# Shaping a minibinder for an SGNH hydrolase-type esterase

The target is an SGNH hydrolase-type esterase domain-containing protein from Gammaproteobacteria, and the sequence used here may be a single domain of it.

Target sequence: MFQLFCLLVLAGCGESKQLAHVPSQGIIVSFGDSLTYGTGVSEDSSYPSVLAKLSGRQVIRSGVPGETTDQGLRRLPAVLETYQPDLVILELGGNDILKRASKLTAKSNLAEMIRMIRKQGAQILLVGVPEFGLIPGTAEFYFELEEELDVAAENDVVAKLMKDSSKKSDPIHFNEEGYREMAEAIHTKLVNLGAL

Starting minibinder, 81 residues: MEFEKGKTYTPDEILEVLKESGQKEAYEALKEFLKKHPEYKSLILEFWSEDKIGDIKFLSFKTKDGLFQFVIYPDGDVRAI

Predicted complex (target, then binder):
């Protein structure tokens, strides 16, 4: 019978992204702001450090407290050149939102970072952060980027933790338990996508 | 007058604390926000913390649906999150 199982058109309409497996010696860069840096806890308790333990991979903690997407876009080329990562976890935009900067500009900057990461041959996981509003949740532009650029995203954990006073060290940063849960959710997402 | 951790406030009681503690700018900003957004007036808010990060004031409360914050900017803008 012909055949044609060649027509495994995996009609990818709305299905989750698959990622290639990160080799055991592969490099992950966690790129972002204070939530990547781990403001409120020691470096060992930051989400990139916890993720390194969970995954058995080298995870570079590349967070800059207060960083906006414009600043991150300028910094990213040097980080990519230095580490040549297999995967970048991109967590930025919260400071743009807090400063009431243009959300269209923040989205555009993130889109350019996503393209730059891919052009370097690295995979990416986008991490969404919450927006102001009547029904607070992850900002809409992270879902738009996920759809428009076909990029894998973890769009739940940060918004969930921001509402849980037991997971926070101040109004906008986590405590040790919060960063551990952030790392665990990211790890679970990466396992489910096939990257770990 | 100051906020008491674990005490429950209505938004009008929050305004009274701000007024009585001499926080005139925060009082006026929040009063105007609540006038524009009456849907927040029915909230039941257990005080968690009052913080300032840079020039931004955060009034943080526990609710049955999780942590709720009024974010008060020096220009009088207020956001809820």
């Amino acid at each position: 019978m012909f055949q044609l199982f060649c027509l495994l058109v995996l009609a990818g309409c709305g299905e989750s992204k698959q990622l290639a497996h990160v080799p055991s010696q592969g490099i992950i860069v966690s790129f972002g702001d204070s939530l990547t840096y781990g403001t409120g806890v020691s470096e060992d308790s930051s989400y990139p450090s916890v993720l390194a333990k969970l995954s058995g991979r080298q995870v570079i903690r590349s967070g800059v407290p207060g960083e906006t997407t414009d600043q991150g876009l300028r910094r990213l080329p040097a980080v990519l050149e230095t580490y040549q990562p297999d995967l970048v976890i991109l967590e930025l935009g919260g400071n743009d939102i807090l400063k009431r900067a243009s959300k269209l500009t923040a989205k555009s900057n993130l889109a350019e970072m996503i393209r730059m990461i891919r052009k370097q041959g690295a995979q990416i996981l986008l991490v969404g952060v919450p927006e102001f509003g009547l029904i607070p949740g992850t900002a809409e532009f992270y879902f738009e980027l996920e759809e428009e650029l076909d990029v894998a995203a973890e769009n739940d954990v940060v918004a969930k933790l921001m509402k849980d006073s037991s997971k926070k060290s101040d109004p906008i940063h986590f405590n040790e338990e919060g960063y551990r849960e952030m790392a665990e959710a990211i790890h679970t997402k990466l396992v489910n996508l096939g990257a770990l | 007058m100051e906020f008491e951790k674990g005490k429950t406030y209505t938004p009008d009681e929050i305004l009274e604390v701000l007024k009585e503690s001499g926080q005139k700018e925060a009082y006026e900003a929040l009063k105007e926000f609540l006038k524009k957004h009456p849907e927040y007036k029915s909230l039941i808010l257990e005080f968690w913390s009052e913080d300032k990060i840079g020039d931004i004031k955060f009034l943080s409360f526990k609710t049955k649906d999780g942590l709720f914050q009024f974010v008060i900017y020096p220009d009088g803008d207020v956001r809820a999150i």

The site consists mostly of target loops, including R100, the stretch from F132 to P136, S165, and the stretch from K168 to I172. Helices contribute I97, L98, M162 and K163. Below, residues numbered 81 or lower belong to the binder, and higher numbers belong to the target.

All structures and outcomes here come from computation, with nothing measured by experiment. Each design applies one or two swaps to the incumbent, the best design so far, and is compared with it.

## Design 1: F58V/L67E

Q: Does F58V/L67E make this a better or a worse binder?

A: A far worse one, by prediction. In the starting design, F58 on strand 3 rests against target L98, P171 and I172. L67 on strand 4 lies against K163 and K168 and shares a backbone hydrogen bond with K163. The variant cannot be placed reliably on the target, so its contacts are unknown. Shrinking one hydrophobic side chain and charging another could each be costly.

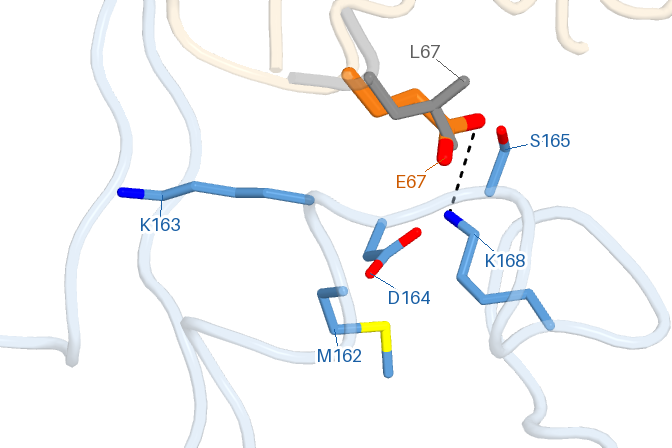
L67E is shown with the old side chain in gray, the new one in orange, and target residues including K163, S165 and K168 in blue. Only one of the repeated predictions is pictured each time, with dashes for its possible hydrogen bonds; the text follows the consensus of the predictions, so the two can differ.

## Design 2: Y73L/A80W

Q: Should I worry that Y73L/A80W might wreck binding?

A: Yes, binding is predicted to worsen greatly. Y73 on strand 4 hydrogen-bonds to the backbone of target L98; leucine keeps the contact with R100 but loses that bond. A80 on strand 5 pairs its backbone with target G133, whereas tryptophan only grazes that loop. Either lost bond could matter, and new contacts at target D170 and S165 do not compensate.

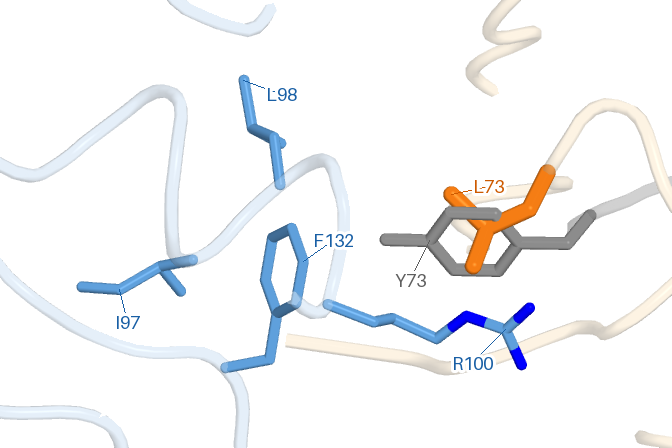
Y73L is shown beside target I97, L98, R100 and F132.

## Design 3: E39Y/D77A

Q: Does E39Y/D77A leave binding intact?

A: No, it is predicted to impair binding. Loop position 39 touches target L134 as either glutamate or tyrosine. On strand 5, alanine gives up the salt bridge between D77 and target R100. That is the more visible change, but this pair alone cannot show which swap is responsible.

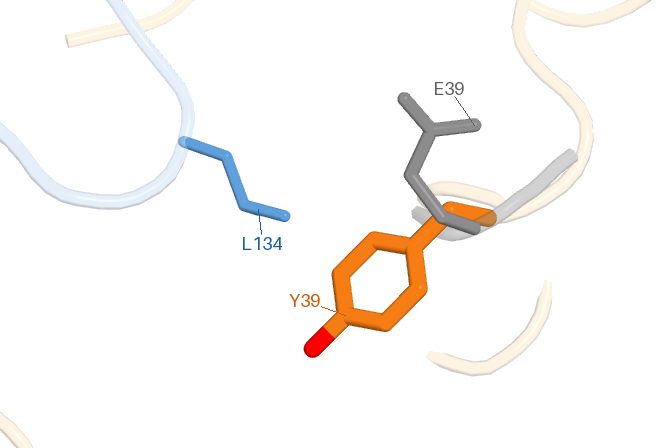
E39Y is shown beside target L134.

## Design 4: L67V/Y73H

Q: With L67V/Y73H, would the binder hold the target more firmly?

A: No, much less firmly in the model. V67 keeps the backbone bond to target K163, but its side-chain contact shifts from K168 to S165. H73 hydrogen-bonds to R100 instead of the L98 backbone. The shorter side chains may fail to reach useful partners, though their effects cannot be separated.

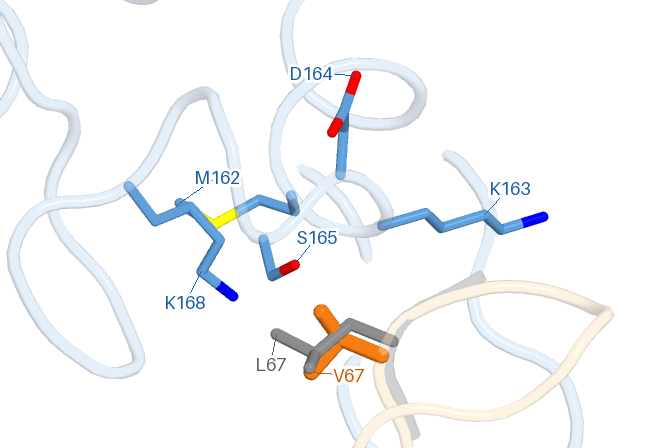
L67V is shown near target K163, S165 and K168.

## Design 5: Q69S

Q: Tighter or looser binding after Q69S?

A: Tighter, by prediction, and this design becomes the incumbent. Q69 on strand 4 touches target P171 and hydrogen-bonds to its backbone, while serine hardly reaches it. Elsewhere, binder W48 gains contact with P171 as I53 loses it, and K62 meets target S165. A smaller residue may let its neighbors settle against the target, outweighing the lost bond.

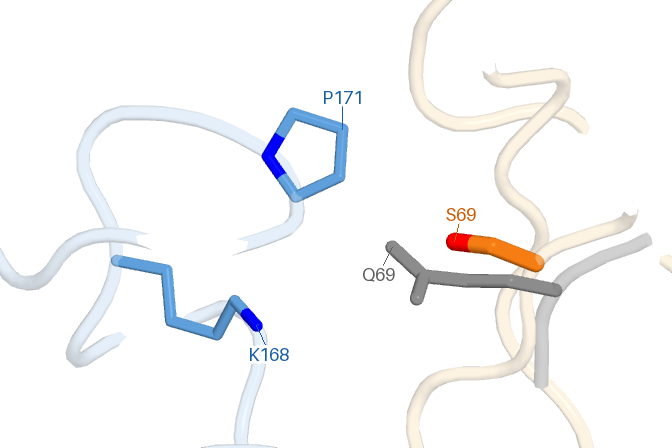
Q69S is shown with target K168 and P171.

## Design 6: F58Y/R79L

Q: Does the F58Y/R79L variant bind less well than the incumbent?

A: Yes, it is expected to bind less well. Y58 still meets target P171 and I172, but both it and binder I56 lose touch with L98. On strand 5, L79 keeps arginine's contacts with target R100 and F132 while removing a positive charge near R100. One plausible reading is that the added hydroxyl at 58 suits its hydrophobic surroundings poorly.

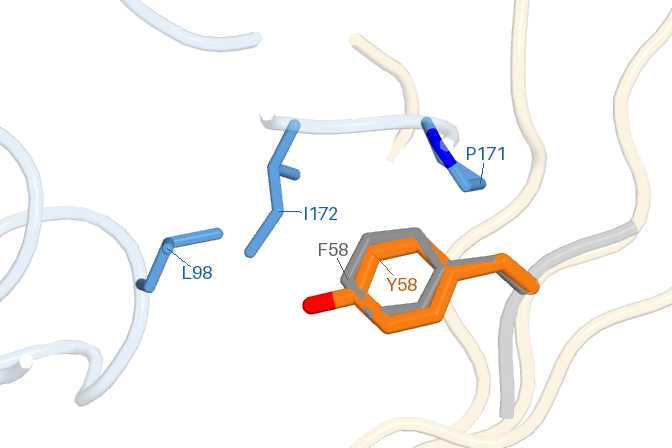
F58Y is shown among target L98, P171 and I172.

## Design 7: L43R/D75N

Q: Is the binder better or worse with L43R/D75N?

A: It is predicted to be far worse. Loop residue L43 lies against target L134, whereas arginine finds no lasting partner. In another loop, neutral N75 cannot keep the salt bridge from D75 to target R100, and binder R79 also stops resting against R100. A hydrophobic contact and a charge pair vanish together, so either may explain the drop.

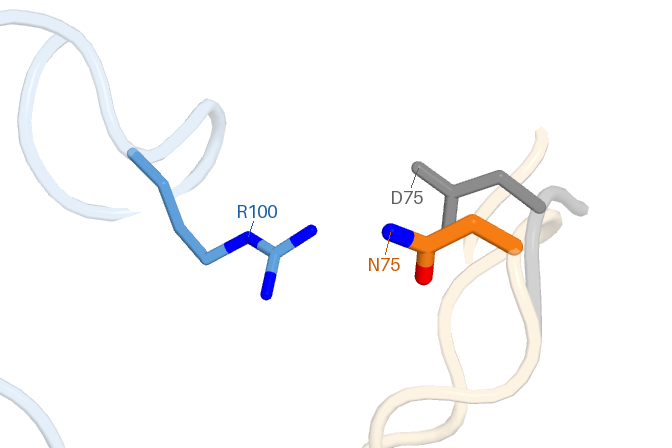
D75N is shown beside target R100.

## Design 8: D51N/S69A

Q: Is there reason to fear that D51N/S69A harms binding?

A: Yes, binding is predicted to worsen. Position 51 on strand 2 touches target P171 before and after, while A69 loses serine's faint contact with it. The swaps remove a charge and a hydroxyl, but the contacts change too little to explain the result.

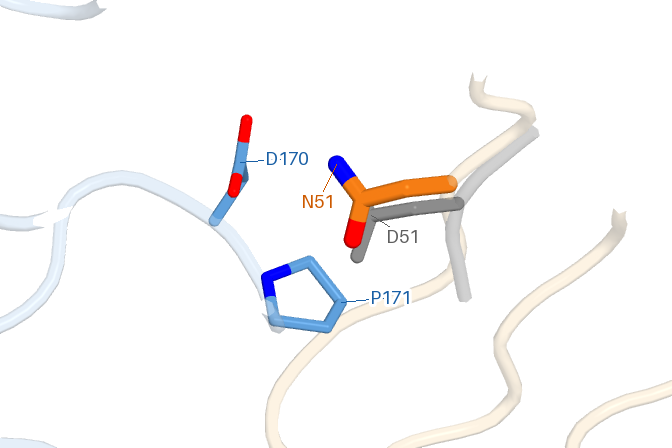
D51N is shown with target D170 and P171.

## Design 9: I56K/K62N

Q: Does binding survive I56K/K62N?

A: Yes, and it is predicted to improve, so both strand 3 swaps join Q69S in the incumbent. K62 simply rests against target S165, whereas the shorter asparagine hydrogen-bonds to it. K56 gives up most of isoleucine's contact with target L98, and binder I53 regains P171. The new hydrogen bond is a plausible contributor, although neither swap is tested alone.

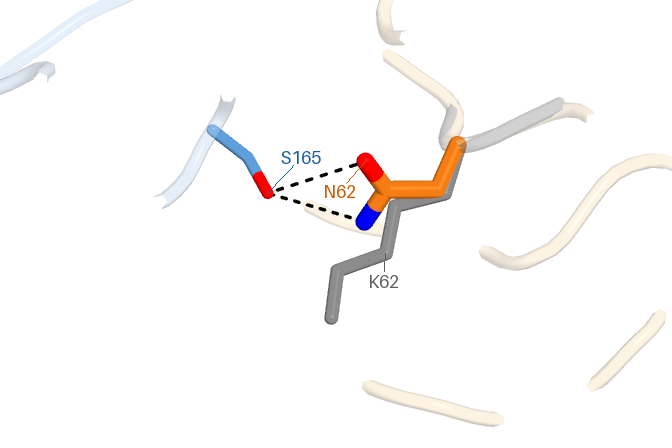
K62N is shown beside target S165.

## Design 10: F68L/I81M

Q: Would F68L/I81M give the binder a firmer hold?

A: Yes, the modelled hold is firmer, and both swaps enter the incumbent. F68 on strand 4 only brushes target L134, while leucine sits against it. At the end of strand 5, I81 contacts just F132, but methionine also reaches target L98 and I172. Its long, flexible side chain seems suited to spanning these hydrophobic residues, though the gain could come from either swap.

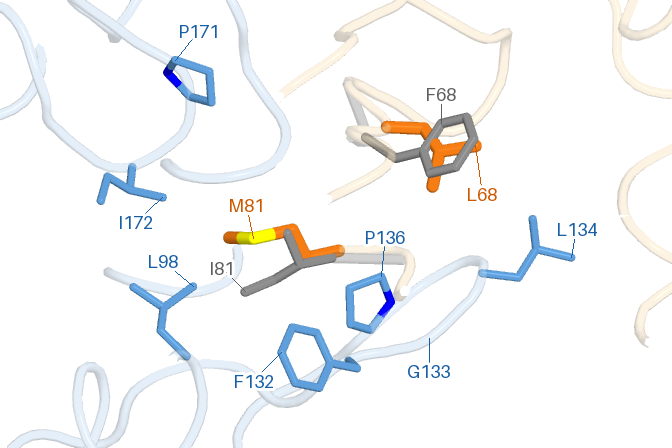
I81M and F68L are shown with target residues including L98, F132, L134 and I172.

## Design 11: D77Q

Q: Does D77Q tighten or loosen binding?

A: Neither, really, according to the prediction, and the incumbent stays. Glutamine replaces the salt bridge to target R100 with a hydrogen bond, while binder K56 and F58 pick up contact with L98. A negative charge at 77 appears dispensable here, perhaps because D75 still pairs with R100.

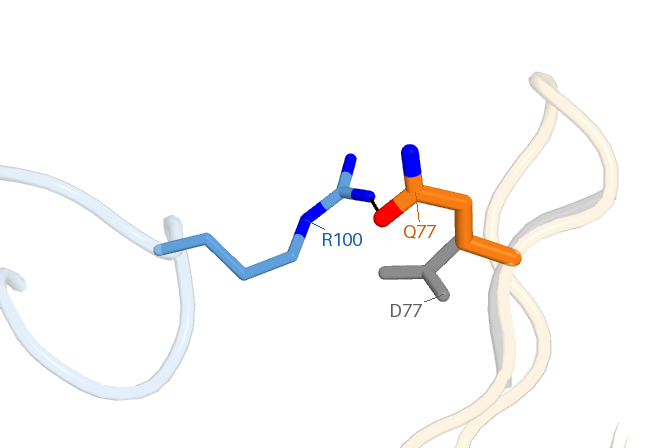
D77Q is shown next to target R100.

## Design 12: K64E/M81F

Q: Does K64E/M81F bind the target less well than the incumbent?

A: No, about as well by prediction, so the incumbent stands. Loop position 64 has no stable target contact with either charge. F81 keeps target F132 and I172 and trades L98 for P130, while binder L68 loses L134. Position 81 seems able to accommodate another large hydrophobic side chain.

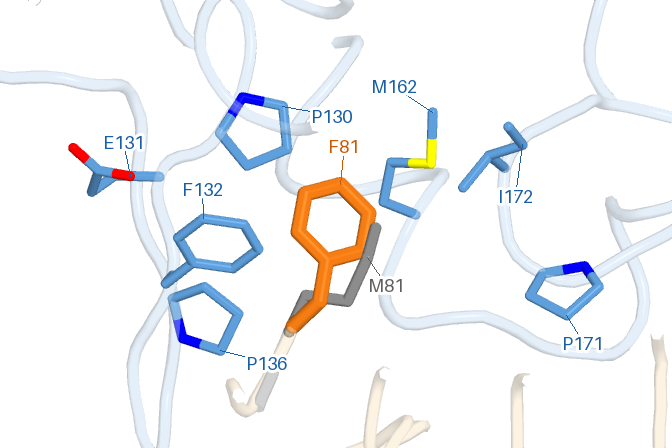
M81F is shown near target P130, F132 and I172.

## Design 13: L43F/R79K

Q: Would you judge the L43F/R79K variant a better or a worse binder?

A: Neither; its computed binding stays comparable, and the swaps are not kept. F43 preserves the hydrophobic contact with target L134, and K79 still lies against R100 and F132 without arginine's close approach of like charges. However, binder Y40 loses its hydrogen bond to the L134 backbone, D65 leaves I135, and L68 leaves L134. Gains and losses may cancel.

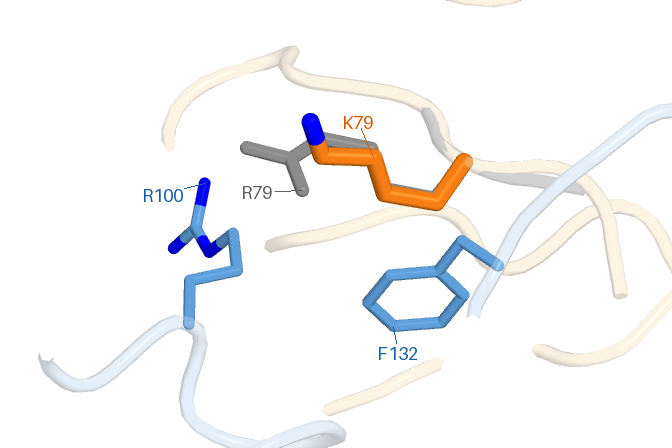
R79K is shown with target R100 and F132.

## Design 14: S60A/Y73M

Q: Should I be concerned about binding after S60A/Y73M?

A: Yes, it is predicted to weaken. A60 on strand 3 makes fuller contact with target P171 than serine does, although binder I53 loses its own contact there. M73 stays against target R100 but lacks the hydrogen bond to the L98 backbone. Leucine and histidine lose that same bond, which makes it a likely factor.

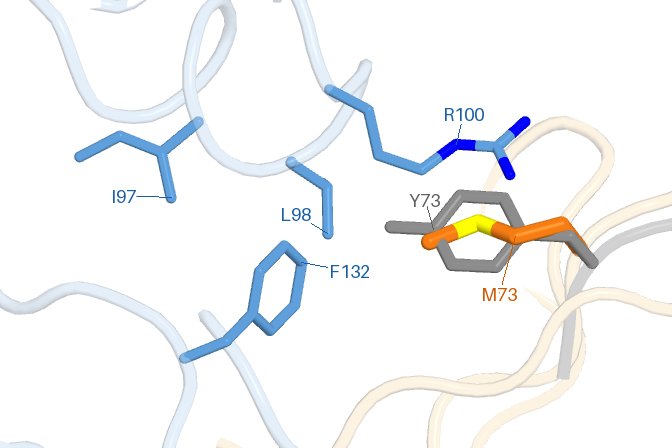
Y73M is shown beside target I97, L98, R100 and F132.

## Design 15: F58R/Y73I

Q: Is binding left intact by F58R/Y73I?

A: No, predicted binding is severely impaired. The incumbent has F58 against target P171 and I172, and Y73 bonded to the L98 backbone. No trustworthy bound arrangement emerges for the variant. Placing a charge against a hydrophobic patch while removing tyrosine's ring and hydroxyl is a plausible cause.

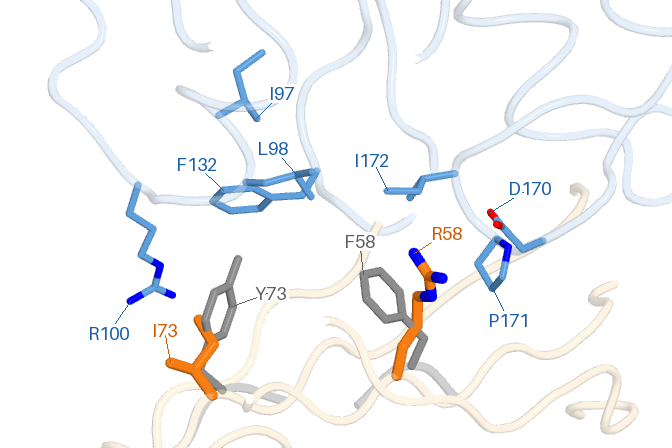
F58R and Y73I are shown with target residues including L98, R100, P171 and I172.

## Design 16: D77A

Q: Would D77A alone make the binder grip more firmly?

A: No, the predicted grip is about as firm as before, and the incumbent remains. Alanine loses the salt bridge and scarcely reaches target R100, while binder K56 gains contact with L98. This agrees with D77Q and points toward E39Y as the liability in design 3, although the surrounding sequence has since changed.

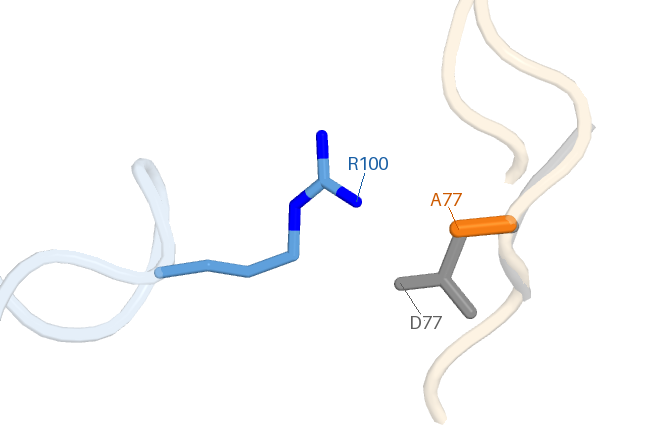
D77A is shown beside target R100.

## Design 17: R79L

Q: Tighter or looser with R79L alone?

A: Neither; predicted binding is about the same, and the swap is not kept. Leucine maintains the contacts with target R100 and F132, and binder K56 gains L98. Removing the like charge near R100 brings no clear benefit. This suggests that F58Y drives the loss in design 6, though that design builds on an earlier incumbent.

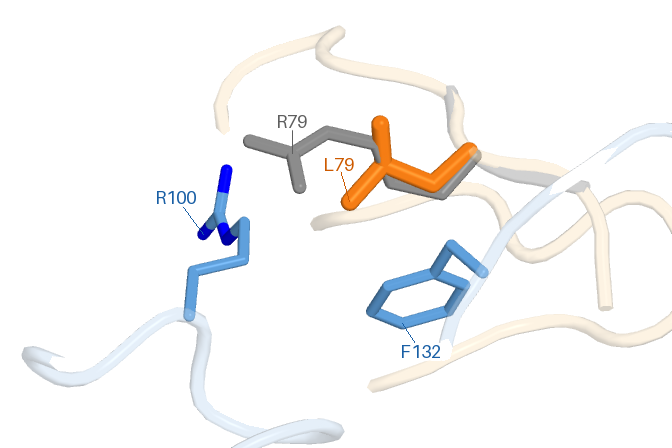
R79L is shown with target R100 and F132.

## The final design: I56K/K62N/F68L/Q69S/I81M

Design 10 is the best overall. It is predicted to bind far better than the starting design, and its interface is modelled with confidence.

Final sequence: MEFEKGKTYTPDEILEVLKESGQKEAYEALKEFLKKHPEYKSLILEFWSEDKIGDKKFLSFNTKDGLLSFVIYPDGDVRAM

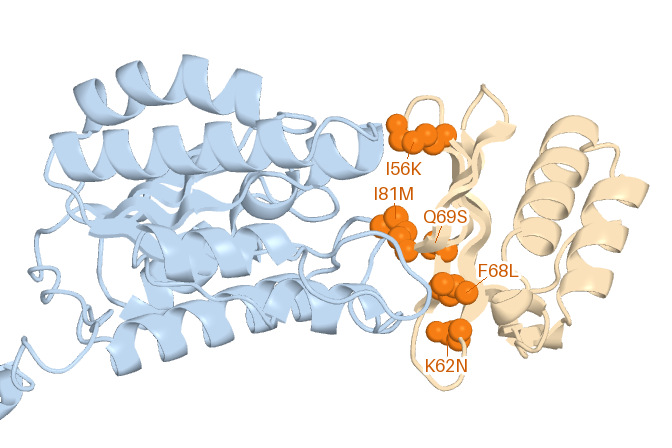
The whole final complex is shown with the target in pale blue, the binder in pale orange, and side chains that differ from the start as orange spheres.

## What this target wants

The predictions favor hydrophobic cover over the target's nonpolar loop residues. Binder W48, I53 and F58 gather around target P171, while Y40, L43 and L68 meet L134. A large hydrophobic residue at 81 links target F132 and I172, with methionine also reaching L98. Serine is favored over glutamine at 69.

The favored designs also keep well-placed polar contacts: backbone bonds from L67 to target K163 and from A80 to G133, hydrogen bonds from Y73 to the L98 backbone and from N62 to S165, and a salt bridge from D75 to R100. Support for each comes from paired swaps, so their individual importance is inferred. Positions 77 and 79 are more forgiving, and each can lose its charge with little predicted effect.

The predictions argue against replacing F58 or Y73, shortening or charging L67, putting bulk at 80, adding charge at 43, or neutralizing D75. They also suggest caution with E39Y and D51N/S69A, whose costs the contacts do not explain.